Scientist: A phenylalanine on a strand of the target, a JAB domain-containing protein, marks the site for this 64-residue minibinder.

The target sequence is MMVKKVILPSKVADSLLEMAKLAYPLEMLALLRGKKKGDGVYIEELLFAPLSEHSGSSVYFRLDLLPMDFTIVGLAHSHPSGIPKPSLDDLYNFIGRVMLILIPPFSSYRDIYAFNSDGKSLSIVIEP

The starting binder is MLILTLYKPSAEVLRVAHRAMQELLANGVPVAIRVLAENVEGESDAEQIERIEREAREAIRRAQ

Here is the predicted structure of the unmutated complex.
């Protein structure tokens, strides 16, 4: 079944926005863990990548330090530039089922965008 | 790698955790922040804590 929407608990959405704000002007990057149910992907957990002011905008995951499991459903990152669409590099590096992009000012749920591996928009549903 | 696991964090908790992560990274200590927004369905608080500890131990073991 094709994924059509991403379901974000409000705590997940709030955490993404706050961490993107705190990282700005550096990029925020997080792994998304959760589950696919029908045409929806539910996000239950975030793993934020190490951010370093000394390394500039570089974001690094030590994948060899993470447990291998199939609950990883995608990736979230911010675009400090404000472009609300995936770049070609974003699509080339796409993992899982969904990609979230957050843009400044990181102050409302409308600053969060979701895409599939083809770069097509997905709906976002916020759950309290 | 250190993993700071936050249960349903507020913005203030996130700001403090982010600051701590920056200090650790500046001193060469690898660290990531994990946010859990909800308990796993049917899991008590005690079971959730045990799962988090198990996952942390597995991550440490793999780093060795």
């Amino acid at each position: 079944m094709m994924v059509k929407k991403v379901i974000l608990p409000s705590k997940v959405a709030d955490s993404l926005l706050e961490m993107a704000k705190l990282a700005y002007p550096l990029e925020m990057l997080a792994l998304l863990r959760g589950k696919k149910k029908g045409d929806g992907v539910y996000i239950e957990e975030l793993l934020f990548a190490p951010l370093s002011e000394h390394s500039g905008s570089s974001v690094y995951f030590r994948l060899d330090l993470l447990p291998m499991d199939f609950t990883i459903v995608g990736l979230a990152h911010s675009h400090p530039s404000g472009i609300p669409k995936p770049s070609l590099d974003d699509l080339y590096n796409f993992i899982g089922r969904v990609m979230l992009i957050l843009i400044p000012p990181f102050s409302s749920y409308r600053d969060i965008y979701a895409f599939n591996s083809d770069g097509k928009s997905l709906s976002i549903v916020i759950e309290p | 790698m250190l993993i700071l696991t936050l249960y349903k964090p507020s913005a203030e908790v996130l700001r403090v955790a982010h600051r701590a992560m920056q200090e650790l990274l500046a001193n060469g200590v690898p660290v990531a922040i994990r946010v859990l927004a909800e308990n796993v369905e049917g899991e008590s608080d005690a079971e959730q804590i045990e799962r988090i500890e198990r996952e942390a131990r597995e991550a440490i073991r793999r780093a060795q």

How do they meet?

Colleague: All structures and binding changes here are computed, with none measured. The binder's second strand pairs with the target strand running from Glu44 to that phenylalanine, Phe48. Its first helix lies against the target helix bearing Ser15, Glu18, Met19 and Leu22. Each step makes substitutions in the best binder so far, the parent sequence.

Scientist: On the binder's second strand, Ala32 grazes target Leu47, Phe48 and Pro50, Ile33 pairs with and rests on Phe48, and Arg34 touches Leu47 and salt-bridges Glu45. Is binding worse or better with Ala32→Lys, Ile33→Phe and Arg34→Lys?

Colleague: Far worse, as predicted, with no reliable placement of the binder. Bulkier side chains may disturb the strand pairing, but no single substitution can be blamed.

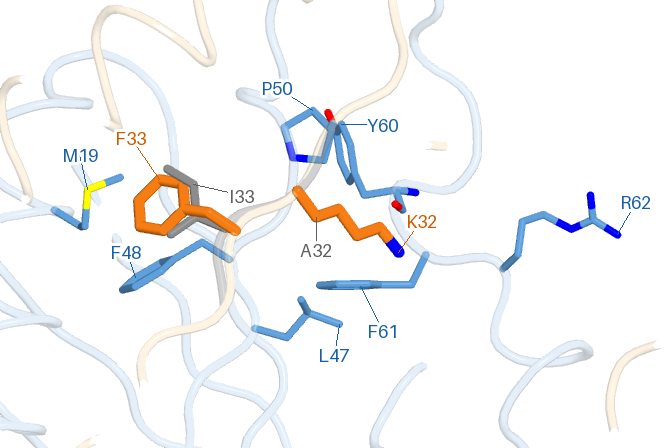
Ile33→Phe and Ala32→Lys near target Leu47, Phe48 and Pro50, with old side chains gray, new ones orange and target residues blue. Dashes in these pictures mark polar contacts in a single prediction; some don't hold up in repeat predictions, and the text doesn't count them.

Scientist: Binder Met1 touches target Arg62 and Leu65, while on the first helix Ala11 meets target Glu18 and Ala26 grazes His54. Do Met1→Pro, Ala11→Pro and Ala26→Arg damage binding?

Colleague: They do; predicted binding suffers. Pro1 keeps only Leu65, Pro11 hardly reaches Glu18, and Arg26 has no lasting partner. That thinner packing may outweigh new bonds to target Glu44 and Glu45.

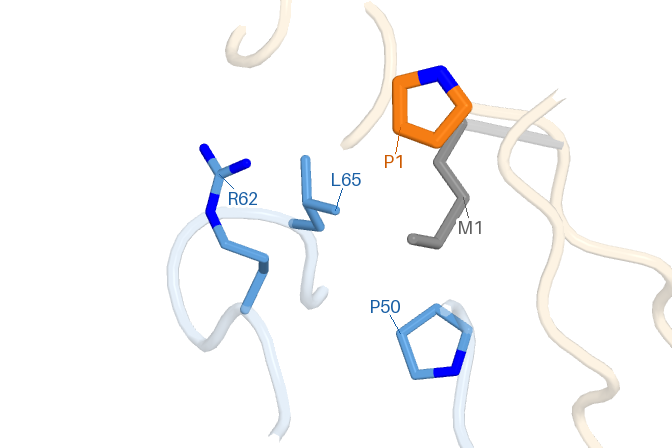
Met1→Pro near target Pro50, Arg62 and Leu65.

Scientist: Binder Arg15, on the first helix, salt-bridges target Glu18 and touches Leu22; binder Arg62, on the second, touches target Pro67. Would Arg15→Pro with Arg62→Pro bind weaker than the parent sequence, or stronger?

Colleague: Weaker, the prediction says. Pro15 keeps Leu22 but loses the salt bridge, and Pro62 loses its contact. Proline lacks a backbone amide hydrogen, so both helices may also suffer.

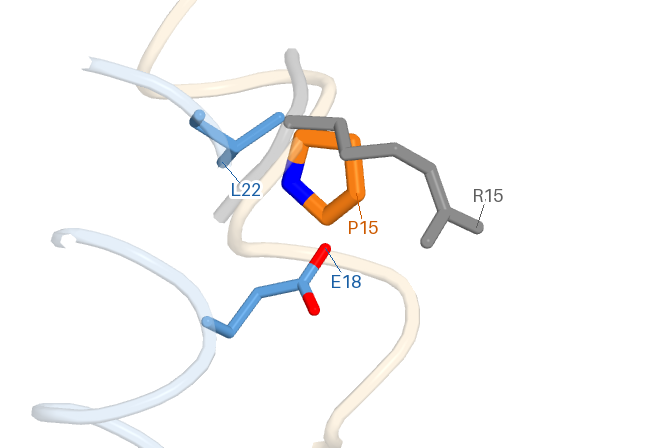
Arg15→Pro beside target Glu18 and Leu22.

Scientist: Does Ala26→Arg alone, replacing the alanine that brushes target His54, gain or lose affinity?

Colleague: Neither; predicted affinity is about conserved. The arginine finds no stable partner, which may be why it adds nothing.

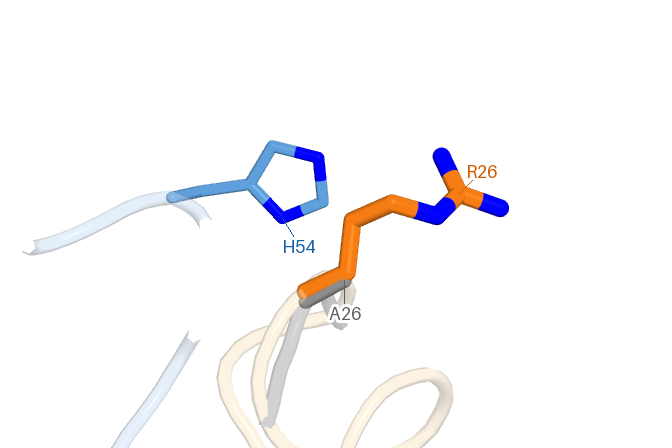
Ala26→Arg near target His54.

Scientist: Binder Glu38, in a loop, rests against target Pro9. Is binding worse or better with Glu38→Arg?

Colleague: Neither; it is essentially unchanged in the prediction. Arg38 leans on target Glu44 instead, apparently an even trade, and the parent sequence stays.

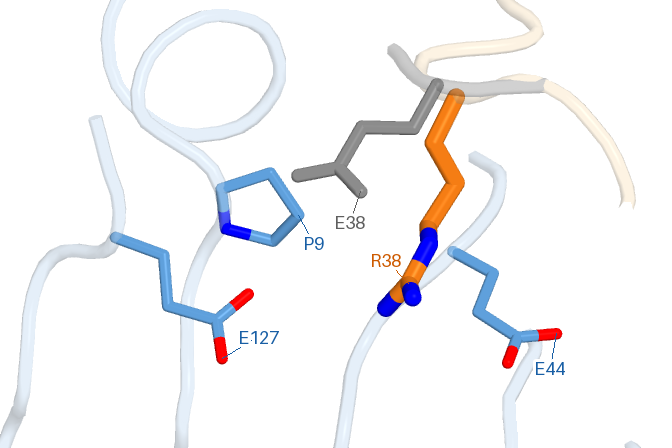
Glu38→Arg near target Pro9 and Glu44.

Scientist: Binder Leu14, on the first helix, nestles among target Ser15, Glu18 and Met19. Does Leu14→Asn damage binding when joined by Ala32→Gly and Arg34→Tyr, which replace residues touching the target strand?

Colleague: It does; predicted binding suffers badly, and no trustworthy pose emerges. Lost hydrophobic packing, a floppier strand and removal of the salt bridge to target Glu45 could each contribute.

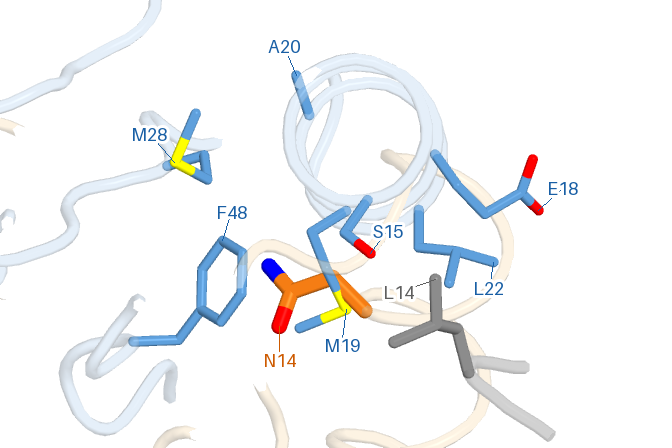
Leu14→Asn, overlaid on the earlier design's pose, near target Ser15, Glu18 and Met19.

Scientist: Binder Ala11 and Leu14 both touch target Glu18. Would Ala11→Glu with Leu14→Glu bind weaker or stronger?

Colleague: Much weaker, by prediction, again without a credible pose. The new carboxylates probably repel Glu18. Both variants lacking Leu14 fare very poorly, though neither isolates it.

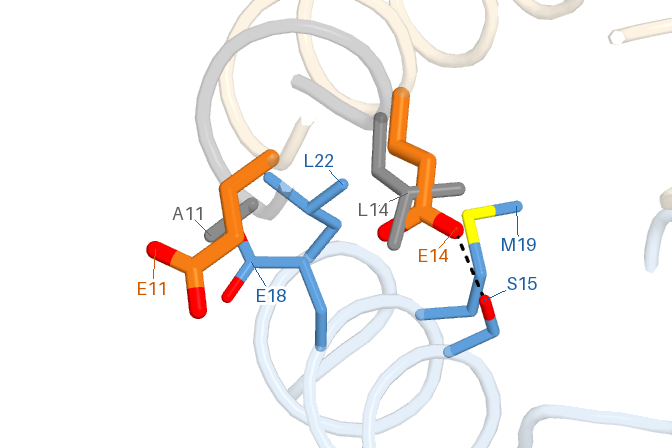
Leu14→Glu and Ala11→Glu near target Ser15, Glu18, Met19 and Leu22.

Scientist: Binder Val35 pairs its backbone with target Leu46 and packs against Leu46 and Phe48. Binder Glu58, on the second helix, has no regular contact. Does Val35→Thr with Glu58→Val gain or lose affinity?

Colleague: It loses predicted affinity. Thr35 keeps the backbone bond and Phe48 but stops packing against Leu46, while Val58 stays unengaged. A hydroxyl probably suits this greasy patch poorly, although position 58 could matter too.

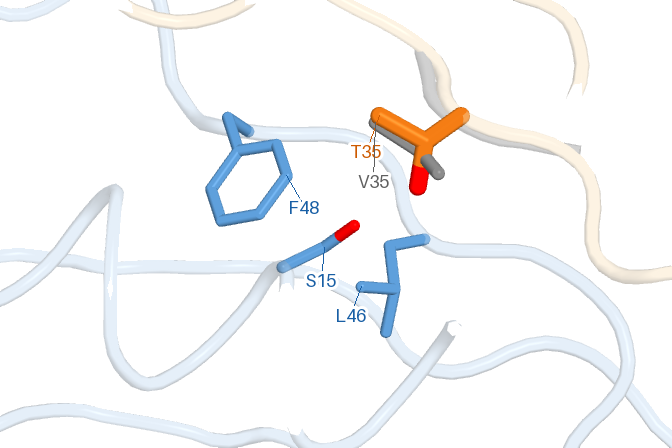
Val35→Thr beside target Ser15, Leu46 and Phe48.

Scientist: Binder Leu36, on the second strand, lies against target Glu45. Is binding worse or better with Leu36→Val?

Colleague: Better, in the prediction, so this becomes the parent sequence. Val36 still touches Glu45, which gains a salt bridge from binder Arg51 and loses packing from binder Arg34. Valine's preference for strands may help.

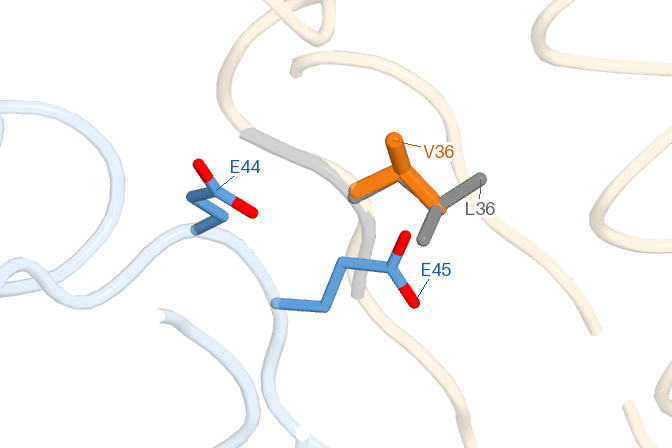
Leu36→Val beside target Glu44 and Glu45.

Scientist: Binder His18, on the first helix, now touches target Met19 and Leu22, while the binder's loop residue Glu41 has no lasting contact. Do His18→Ile and Glu41→Gly damage binding?

Colleague: They don't; predicted binding improves, and both carry forward. Ile18 keeps the same partners and Gly41 has none. The binder shifts, adding packing from Val35 to target Ser15 and from Ala37 to target Pro9 and Glu44, while losing some helix contacts. Glycine might let the loop settle, but its effect isn't isolated.

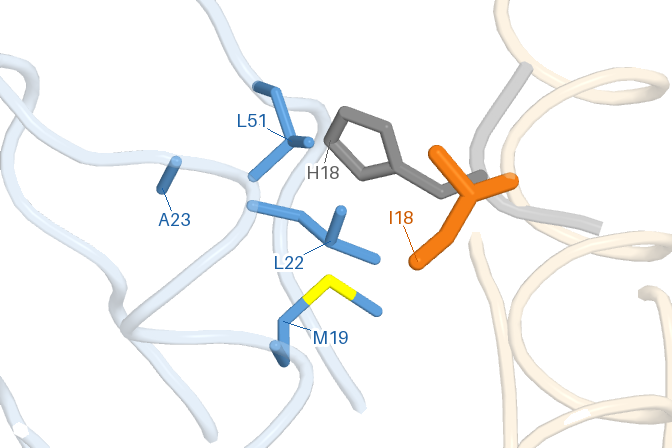
His18→Ile near target Met19 and Leu22.

Scientist: Binder Ala26 now has no persistent contact. Would Ala26→Arg bind weaker than this parent sequence, or stronger?

Colleague: Far weaker is the prediction, with no dependable pose. The same substitution is neutral in the starting binder, so perhaps the shifted arrangement tolerates it less. The contacts don't explain the difference.

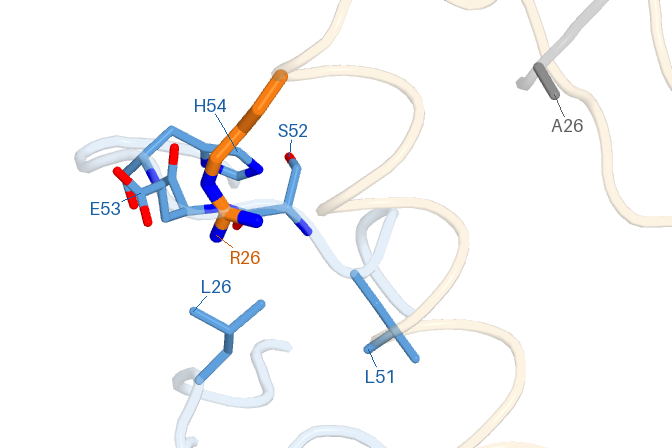
Ala26→Arg, overlaid on the earlier design's pose, near target Leu51, Ser52, Glu53 and His54.

Scientist: Binder Ile3, on the first strand, grazes target Leu47. Binder Arg34 salt-bridges target Glu45 near the target's like-charged Arg33, and Val35 touches target Ser15 and Leu46. Does combining Ile3→Val, Arg34→Gln and Val35→Ile gain or lose affinity?

Colleague: It loses a great deal of predicted affinity. Val3 loses contact and Gln34 only hydrogen-bonds to Glu45, although Ile35 adds packing against target Phe48. The missing salt bridge is a plausible cause, but the effects are entangled.

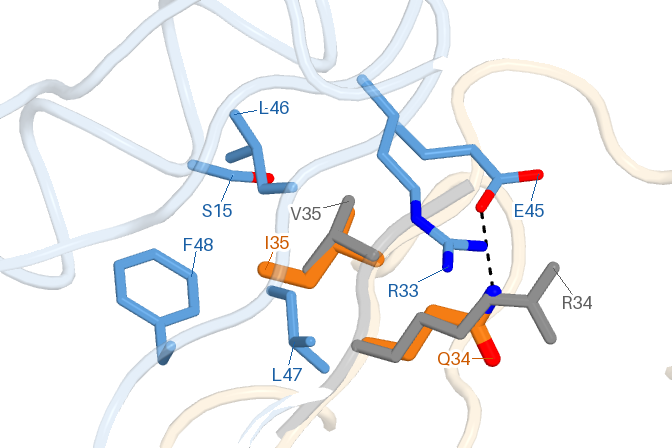
Val35→Ile and Arg34→Gln near target Arg33, Glu45, Leu46 and Phe48.

Scientist: Binder Lys8, in a loop, just reaches target Lys11. Is binding worse or better with Lys8→Ala?

Colleague: Better, as computed, and it joins the parent sequence. Ala8 also only brushes Lys11, while binder Leu25 gains contact with target Pro50. Removing a positive charge beside another probably relieves repulsion.

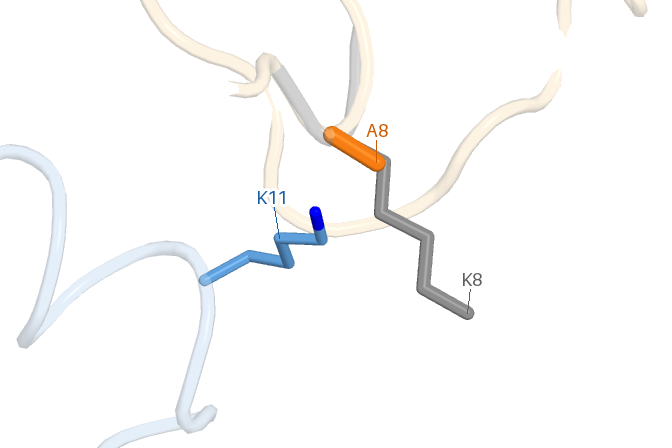
Lys8→Ala beside target Lys11.

Scientist: Binder Arg15 salt-bridges target Glu18, and binder Val35 now touches target Ser15, Leu46 and Phe48. Do Arg15→Ser and Val35→Ile damage binding?

Colleague: They don't; predicted binding is stable, though neither is kept. Ser15 in the binder loses contact, and Ile35 retains valine's partners. That salt bridge thus looks dispensable, hinting that the earlier proline pair costs more than just this bond. Isoleucine also looks an unlikely culprit in the Gln34 variant.

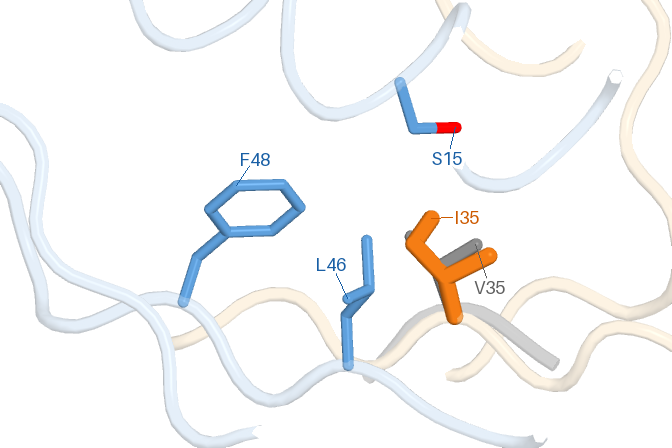
Val35→Ile beside target Ser15, Leu46 and Phe48.

Scientist: Binder Ala11 touches target Glu18, Ile18 touches target Met19 and Leu22, and Val36 touches target Glu45. Would Ala11→Pro, Ile18→His and Val36→Leu bind weaker or stronger?

Colleague: Stronger, by prediction, and all three are kept. Pro11 and His18 hold the same partners, while Leu36 only skims target Glu44 and Glu45. Binder Ala8 gains a backbone hydrogen bond to target Lys11, and binder Arg34 packs against Glu45 again.

Proline may steady the start of the helix, but it also appears in an earlier losing combination, so any benefit is uncertain. The two reversions suggest that Ile18 and Val36 aren't essential.

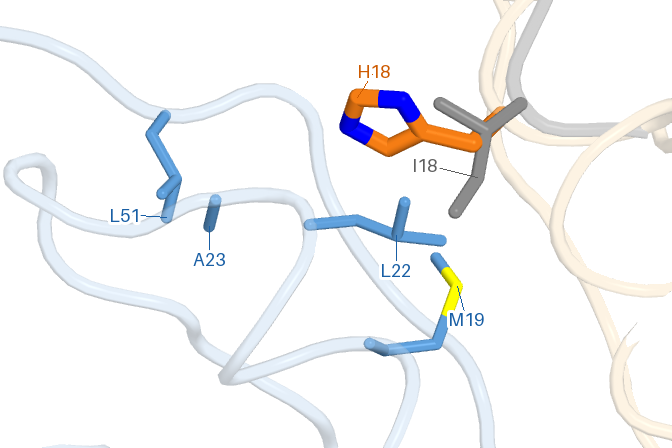
Ile18→His near target Met19 and Leu22.

Scientist: Binder Ala32 lightly contacts target Leu47 and Phe48. Does Ala32→Ile gain or lose affinity?

Colleague: Neither; computed affinity is roughly conserved, and the parent sequence stays. Ile32 packs against Leu47, but other contacts come and go, including the loss of binder Ala37's packing against target Glu44. The changes may cancel.

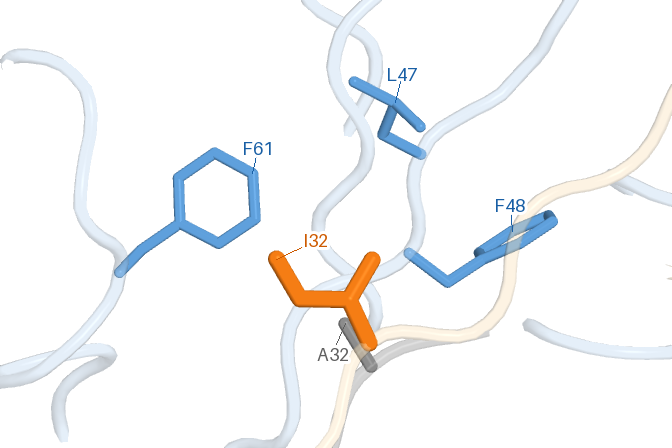
Ala32→Ile near target Leu47, Phe48 and Phe61.

Scientist: Which design comes out best overall?

Colleague: The one with Lys8→Ala, Ala11→Pro and Glu41→Gly as its net substitutions. It is predicted to bind far better than the start, with a confidently modelled interface.

Its sequence is MLILTLYAPSPEVLRVAHRAMQELLANGVPVAIRVLAENVGGESDAEQIERIEREAREAIRRAQ

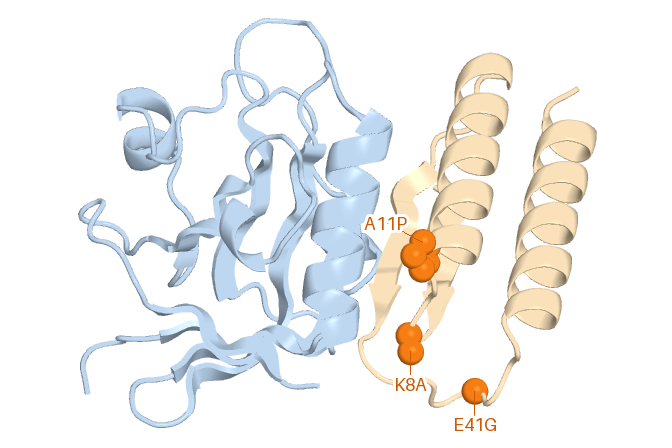
The final complex, with the target pale blue, the binder pale orange and side chains that differ from the start as orange spheres.

Scientist: What does this target want from a binder?

Colleague: The predictions favor a strand whose Ile33, Val35 and Ala37 make backbone hydrogen bonds to target Phe48, Leu46 and Glu44. Binder position 35 suits a branched hydrophobic side chain, valine or isoleucine. Position 34 appears to suit arginine facing target Glu45, though it is never changed alone.

On the binder's helix, they favor leucine at 14 against target Ser15, Glu18 and Met19, and histidine or isoleucine at 18 against target Met19 and Leu22. Position 11 accepts alanine or proline. In the loops, alanine beats lysine at 8, and glycine at 41 accompanies an improvement.

They argue against arginine at 26 and, from combined substitutions only, against polar residues at 14 or 35, acids facing target Glu18, proline at 15 or 62, and replacing positions 32 to 34 all at once.